# Designing a minibinder against ribosomal protein uL18c

The target is large ribosomal subunit protein uL18c from Bathycoccaceae.

Target sequence: MTPKEAKRQQRHRKIRSKISGSSERPRISVYRSNQHVYVQVIDDENQKTIAALGTMSASVKAVIGSEEWKGKTVESAEQVGKMLGAVCVEKGITQAVFDRGGFLYHGRVKAIADGARAAGVAM

Starting binder sequence: DEEDEEEEAEDAEILMAFIKYLLRQLIKLAKKAKTSKDSKKIAKEIAKLARKLLRVMLRFIKIIRRQ

Co-folded model of the target and the binder:
């Protein structure tokens, strides 16, 4: 494990000490690599992943299209956020706690949150 | 195999949720176009969303036909 990843994980452990998801207000947790984003909706009370989606997912690739298939862009991250939010709303989830995963809240990480809000998930 | 079938079912669920979302957005834009002075700009937004909806629906249909 690289020193950068170890430091991110340490920041994430601190975040998790303050943030927990519930069935009614689950946790949206993000992971960001240089090439991709991955996001999960987690019910920490039941230790269950309600939904998961990322720029590597076939469904996301289908929505973005081959020309714009770049998992590293803010636009792709916003699209992932919108799709995740749509899934949440379909499952009756209209509020969530955002977990930035030990990353800074900007760029692709912020775009995921913005997309989910646009789809109807309060954070 | 079983893992591939489960992934396709999850993809279909995600695509259906997003189709419903896009339809809601189109309805909102259509209502806005009835009362807005910027009807040409809104029409362009509707066309863009309609093209995305068509692409997503075709992918959804492809998945369902293979199940």
């Amino acid at each position: 494990m690289t020193p950068k990843e170890a430091k991110r994980q340490q920041r994430h452990r601190k975040i998790r000490s303050k943030i927990s998801g519930s069935s009614e207000r689950p946790r949206i947790s993000v992971y960001r690599s240089n090439q991709h984003v991955y996001v999960q909706v987690i019910d920490d009370e039941n230790q269950k992943t309600i939904a998961a989606l990322g720029t590597m997912s076939a469904s996301v690739k289908a929505v973005i299209g081959s020309e714009e298939w770049k998992g590293k862009t803010v636009e792709s991250a916003e699209q992932v956020g919108k799709m995740l939010g749509a899934v949440c709303v379909e499952k009756g989830i209209t509020q969530a706690v955002f977990d930035r995963g030990g990353f800074l809240y900007h760029g692709r990480v912020k775009a995921i949150a913005d997309g989910a809000r646009a789809a109807g998930v309060a954070m | 195999d079983e893992e591939d079938e489960e992934e396709e079912a999850e993809d279909a669920e995600i695509l259906m949720a997003f189709i419903k979302y896009l339809l809601r957005q189109l309805i909102k834009l259509a209502k806005k176009a009835k009362t807005s002075k910027d009807s040409k700009k809104i029409a362009k937004e509707i066309a863009k969303l309609a093209r995305k909806l068509l692409r997503v629906m075709l992918r959804f249909i492809k998945i369902i036909r293979r199940q």

All structures and binding outcomes here come from prediction, not measurement.

## The helix faces opposite target Val63 and Ala86

Design 1 makes the binder swaps R24Y and V56N. I'd call the pair a heavy loser for predicted binding. In the starting binder, Arg24 on helix 1 grazes target Val89, and Val56 on helix 2 rests against target Val63. The variant cannot be placed reliably on the target. A polar asparagine may suit that hydrophobic contact poorly, but either swap could be responsible.

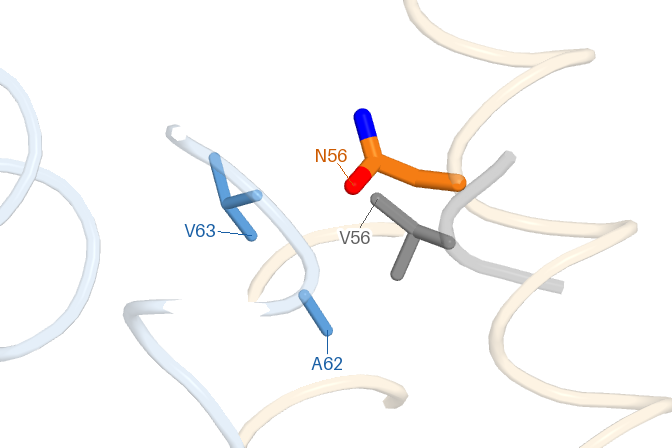
V56N beside target Ala62 and Val63, with the old side chain gray, the new one orange and target residues blue. Dashes in these pictures mark polar contacts in a single prediction; some don't hold up in repeat predictions, and the text doesn't count them.

In design 2, the A17K and Y21V variant, predicted recognition of the target is far poorer. On binder helix 1, Ala17 originally nestles against target Ala86, Val87 and Glu90, while Tyr21 covers target Ala86 and Ala119. No dependable binding arrangement emerges. Lysine probably crowds the first site, and valine may fall short of the second.

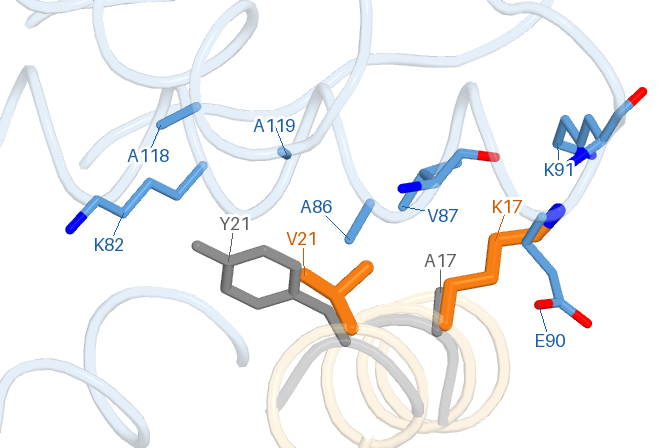
A17K and Y21V, laid onto the earlier design's pose, near target Ala86, Val87, Glu90 and Ala119.

With D11Y and A17K in design 3, modelled binding comes out much weaker than for the starting design. Binder Asp11 originally lies against target Ser59, but the variant's placement is uncertain. Lys17 is the common suspect in this design and the last, although it is never tested alone.

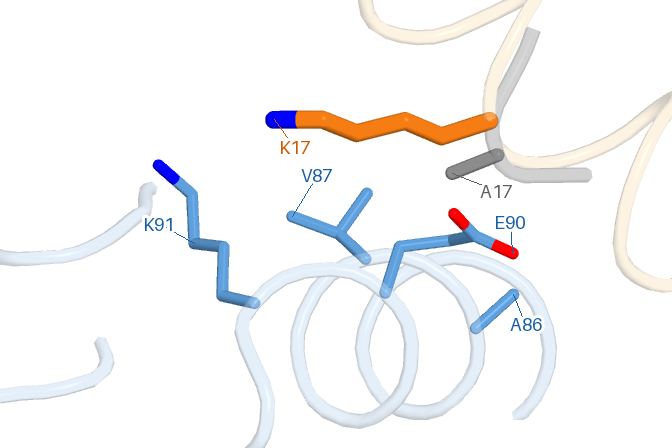
A17K among target Ala86, Val87, Glu90 and Lys91.

With K20Y and V56W introduced in design 4, predicted affinity falls sharply. Tyrosine cannot replace the salt bridge from binder Lys20 to target Glu90, and tryptophan may be too bulky beside target Val63. Without a trustworthy model of the complex, both explanations remain tentative.

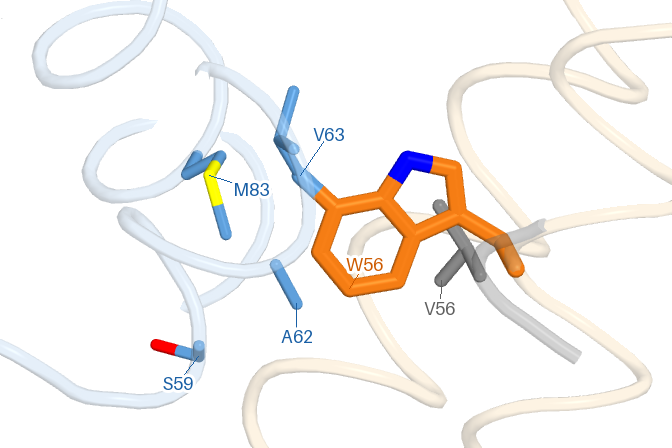
V56W near target Ser59, Ala62, Val63 and Met83.

Design 5, carrying K20T and R55N, is predicted to be affinity-preserving. Binder Thr20 still touches target Glu90 without the salt bridge. Binder Asn55 gives up arginine's hydrogen bonds to the backbone of target Ala62 and Val63, while binder Asp11 gains one to target Ser59. The lost interactions seem dispensable or compensated. The starting sequence remains the best design so far.

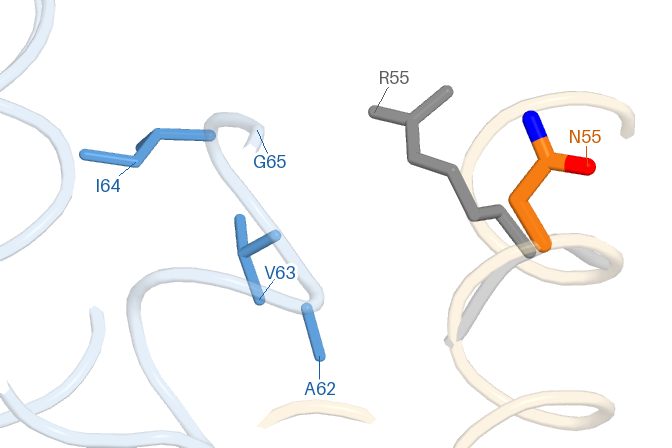
R55N beside target Ala62, Val63, Ile64 and Gly65.

## Helix 1, from target Ser59 to Ala119

Design 6 combines D11T and M16K. I'd call it a winner for predicted binding, by a wide margin. Binder Thr11 touches target Ala58 as well as Ser59, perhaps because an uncharged side chain with a methyl group is easier to bury than aspartate. Binder Leu15 also gains contact with target Ala62, and binder Tyr21 with target Lys82. Position 16 makes no lasting contact before or after, though its contribution cannot be excluded. Both swaps are carried forward.

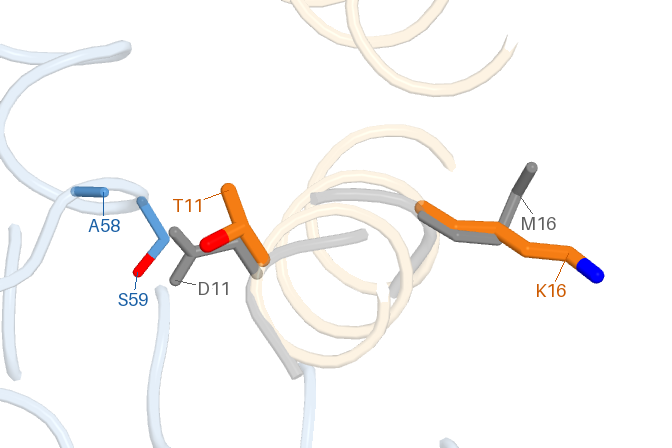
D11T and M16K, shown with target Ala58 and Ser59.

In design 7, the E7N and Y21F variant, computed recognition of the target is essentially unchanged. Binder Asn7 loses a glancing contact with target Ala58, while binder Phe21 keeps the tyrosine's contacts with target Lys82, Ala86 and Ala119. The ring appears to matter more than its hydroxyl. Neither swap is kept.

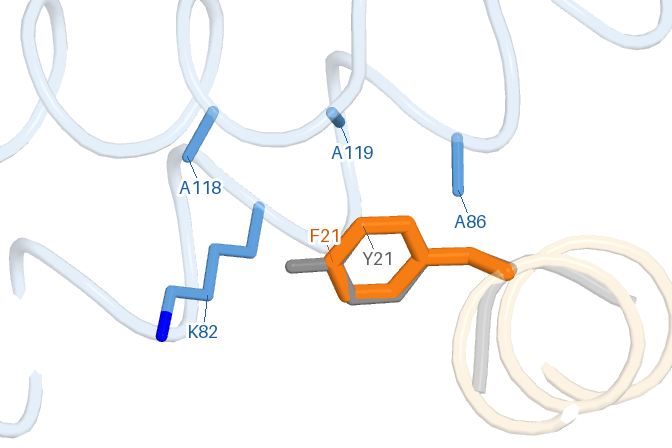
Y21F beside target Lys82, Ala86, Ala118 and Ala119.

With F18Y and V56A in design 8, predicted binding comes out stronger than for the best design so far. Binder Tyr18 retains phenylalanine's packing against target Val63 and Met83, loses contact with target Lys82 and adds a hydrogen bond to target Gln79. Binder Ala56 only brushes target Val63, as the valine did just before.

Elsewhere, binder Lys52 settles against target Val63, and the recently gained contacts of binder Leu15 and Tyr21 disappear. The new hydrogen bond plausibly explains the improvement, but the smaller residue at 56 may help too. Both swaps are carried forward.

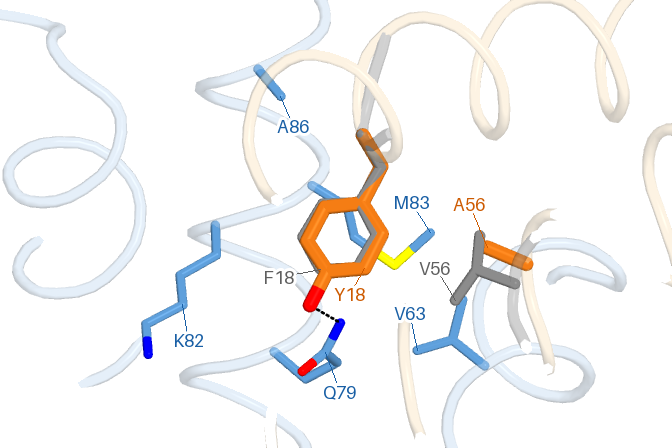
F18Y and V56A near target Val63, Gln79, Lys82 and Met83.

With A17N and R55Q introduced in design 9, modelled affinity drops steeply. Binder Asn17 loses contact with target Ala86, and binder Gln55 loses the hydrogen bond to the target Val63 backbone. The salt bridges from binder Glu13 and Lys20 to target Lys91 and Glu90 break, although binder Arg24 takes up the latter partner. Binder Lys52 also approaches the like charge of target Lys82. These scattered changes suggest that a larger residue at 17 displaces the helix.

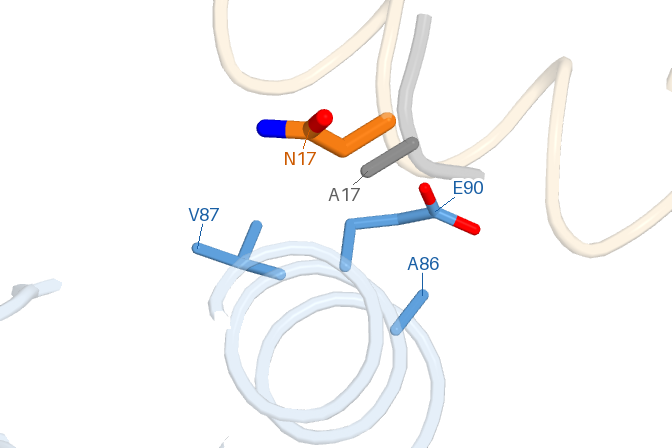
A17N against target Ala86, Val87 and Glu90.

## The binder's N-terminal flank and helix 2

Design 10, with E8D and E10M, is classed by the prediction as affinity-preserving. Neither binder position holds a contact with the target before or after, which probably explains the tolerance. The swaps are not retained.

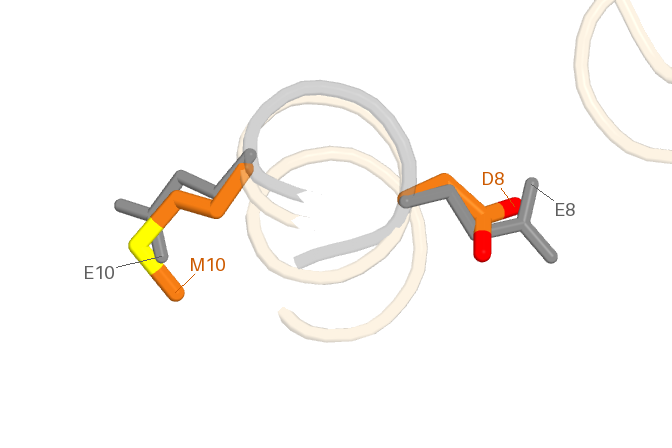
E8D and E10M, with no target residue close enough to draw.

Design 11 pairs E6A with R55N. I'd call it neutral for predicted binding. Binder position 6 stays off the interface, and this time Asn55 preserves both the packing and the backbone hydrogen bond at target Val63. As in design 5, arginine's length and charge seem unnecessary. Design 8 remains the best design so far.

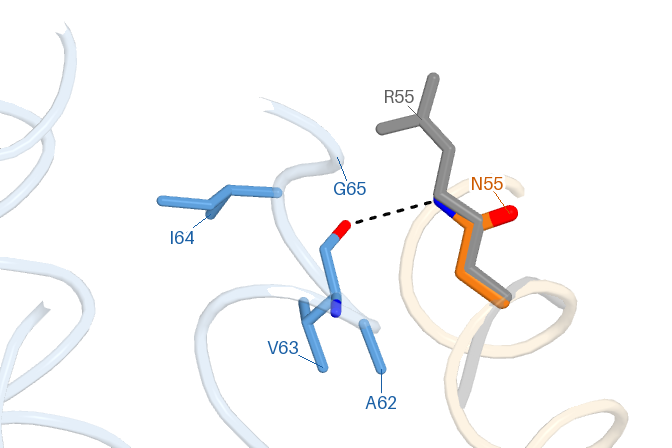
R55N alongside the target stretch from Ala62 to Gly65.

In design 12, the K52R and R55I variant, predicted recognition is poorer. Binder Arg52 keeps the hydrogen bond to target Gln79, packs against it and forms a salt bridge with target Glu75, but leaves target Val63. Binder Ile55, whose side chain cannot hydrogen-bond, merely skims target Ala62 and Val63. The looser hold on that valine may outweigh the added salt bridge.

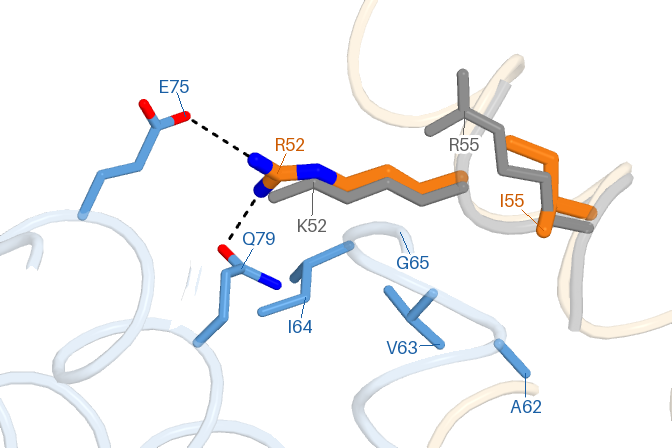
K52R and R55I near target Ala62, Val63, Glu75 and Gln79.

With Y21L and K52T in design 13, computed binding comes out weaker than for the best design so far. Binder Leu21 still meets target Ala86 and Ala119, but binder Thr52 loses both target Val63 and Gln79. The bridge from binder Glu13 to target Lys91 also goes. Threonine is probably too short, though losing the aromatic ring may contribute.

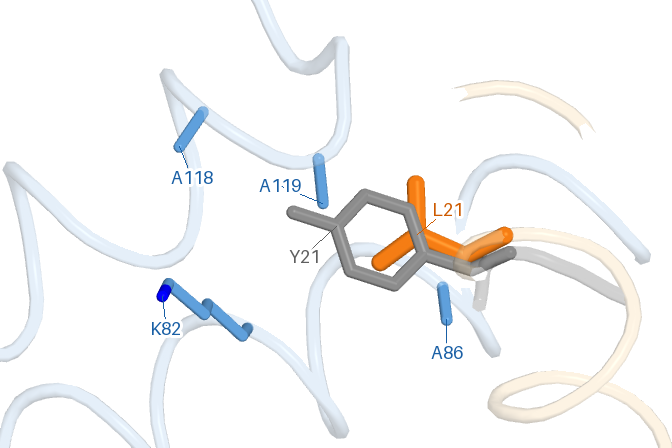
Y21L beside target Lys82, Ala86, Ala118 and Ala119.

## The hydrophobic patch around target Val87

With I14M and A56T introduced in design 14, expected affinity falls a long way. Binder Met14 keeps isoleucine's contacts with target Leu53, Ser59 and Val87 and adds target Met83. Binder Thr56 still only grazes target Val63, which binder Lys52 now leaves, while binder Leu15 and Arg59 gain interactions with target Ala62. These contacts do not explain so large a loss.

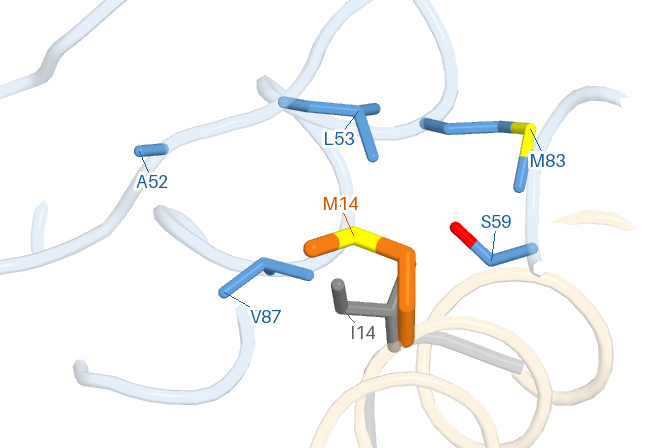
I14M among target Leu53, Ser59, Met83 and Val87.

Design 15, bearing I14H and K20N, is predicted to be affinity-lowering. Binder His14 keeps the same neighbors and hydrogen-bonds to target Ser59. Binder Asn20 replaces the salt bridge to target Glu90 with a hydrogen bond. Since design 5 tolerates losing that bridge, the likelier cost is a polar ring against target Leu53 and Val87.

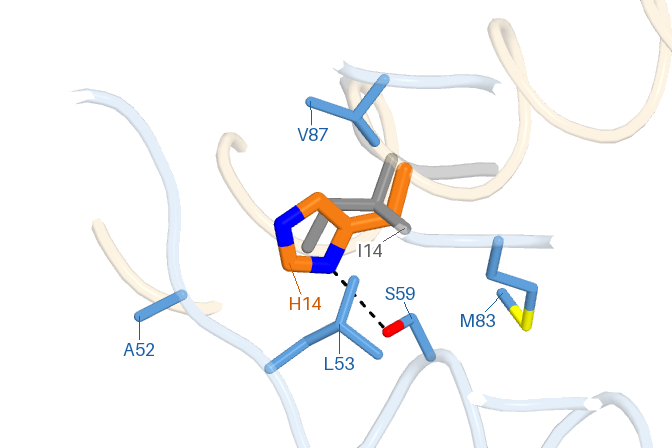
I14H among target Leu53, Ser59, Met83 and Val87.

Design 16 makes the swaps E10M and A17L. I'd call it a loser for predicted binding. Binder Met10 stays clear of the target, as in design 10, pointing suspicion at Leu17, which trades target Ala86 for Lys91. Binder Ile14 loses target Val87, and binder Glu13 and Lys20 lose their salt bridges. New contacts, including a bridge from binder Arg24 to target Glu90, apparently cannot offset the extra bulk.

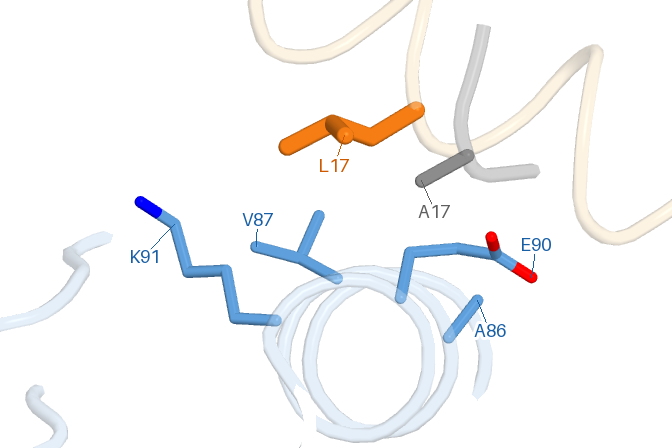
A17L against target Ala86, Val87, Glu90 and Lys91.

## The whole interface

The best design overall is design 8, which carries D11T, M16K, F18Y and V56A. Its interface is modelled with confidence, and its predicted binding is far better than that of the start.

Final binder sequence: DEEDEEEEAETAEILKAYIKYLLRQLIKLAKKAKTSKDSKKIAKEIAKLARKLLRAMLRFIKIIRRQ

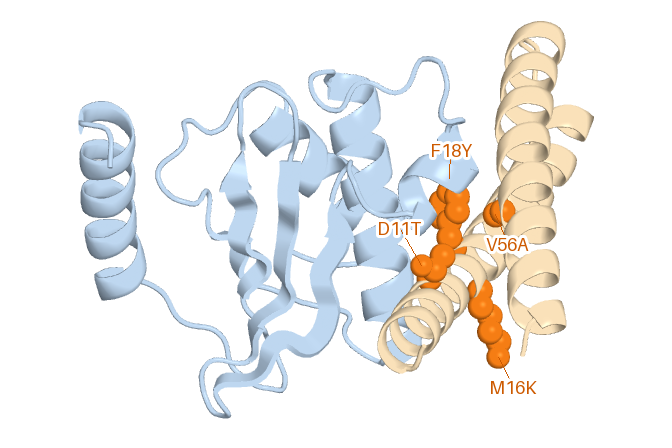
The final complex, with the target pale blue, the binder pale orange and the side chains changed by D11T, M16K, F18Y and V56A as orange spheres.

The predictions favor a closely fitting, largely hydrophobic face on binder helix 1. It places threonine at 11 against target Ala58 and Ser59, isoleucine at 14 against target Leu53 and Val87, and a small alanine at 17 against target Ala86. Tyrosine at 18 combines packing with a hydrogen bond to target Gln79, and either tyrosine or phenylalanine suits 21. Binder Glu13 and Lys20 add salt bridges, though the latter appears replaceable.

On binder helix 2, they favor lysine at 52, spanning target Val63 and Gln79, with arginine or asparagine at 55 and a small nonpolar residue at 56. Because the swaps come in pairs, the cautions are inferences: avoid enlarging binder Ala17, replacing Ile14 with methionine or histidine, shortening Lys52, or putting a polar or bulky side chain at 56.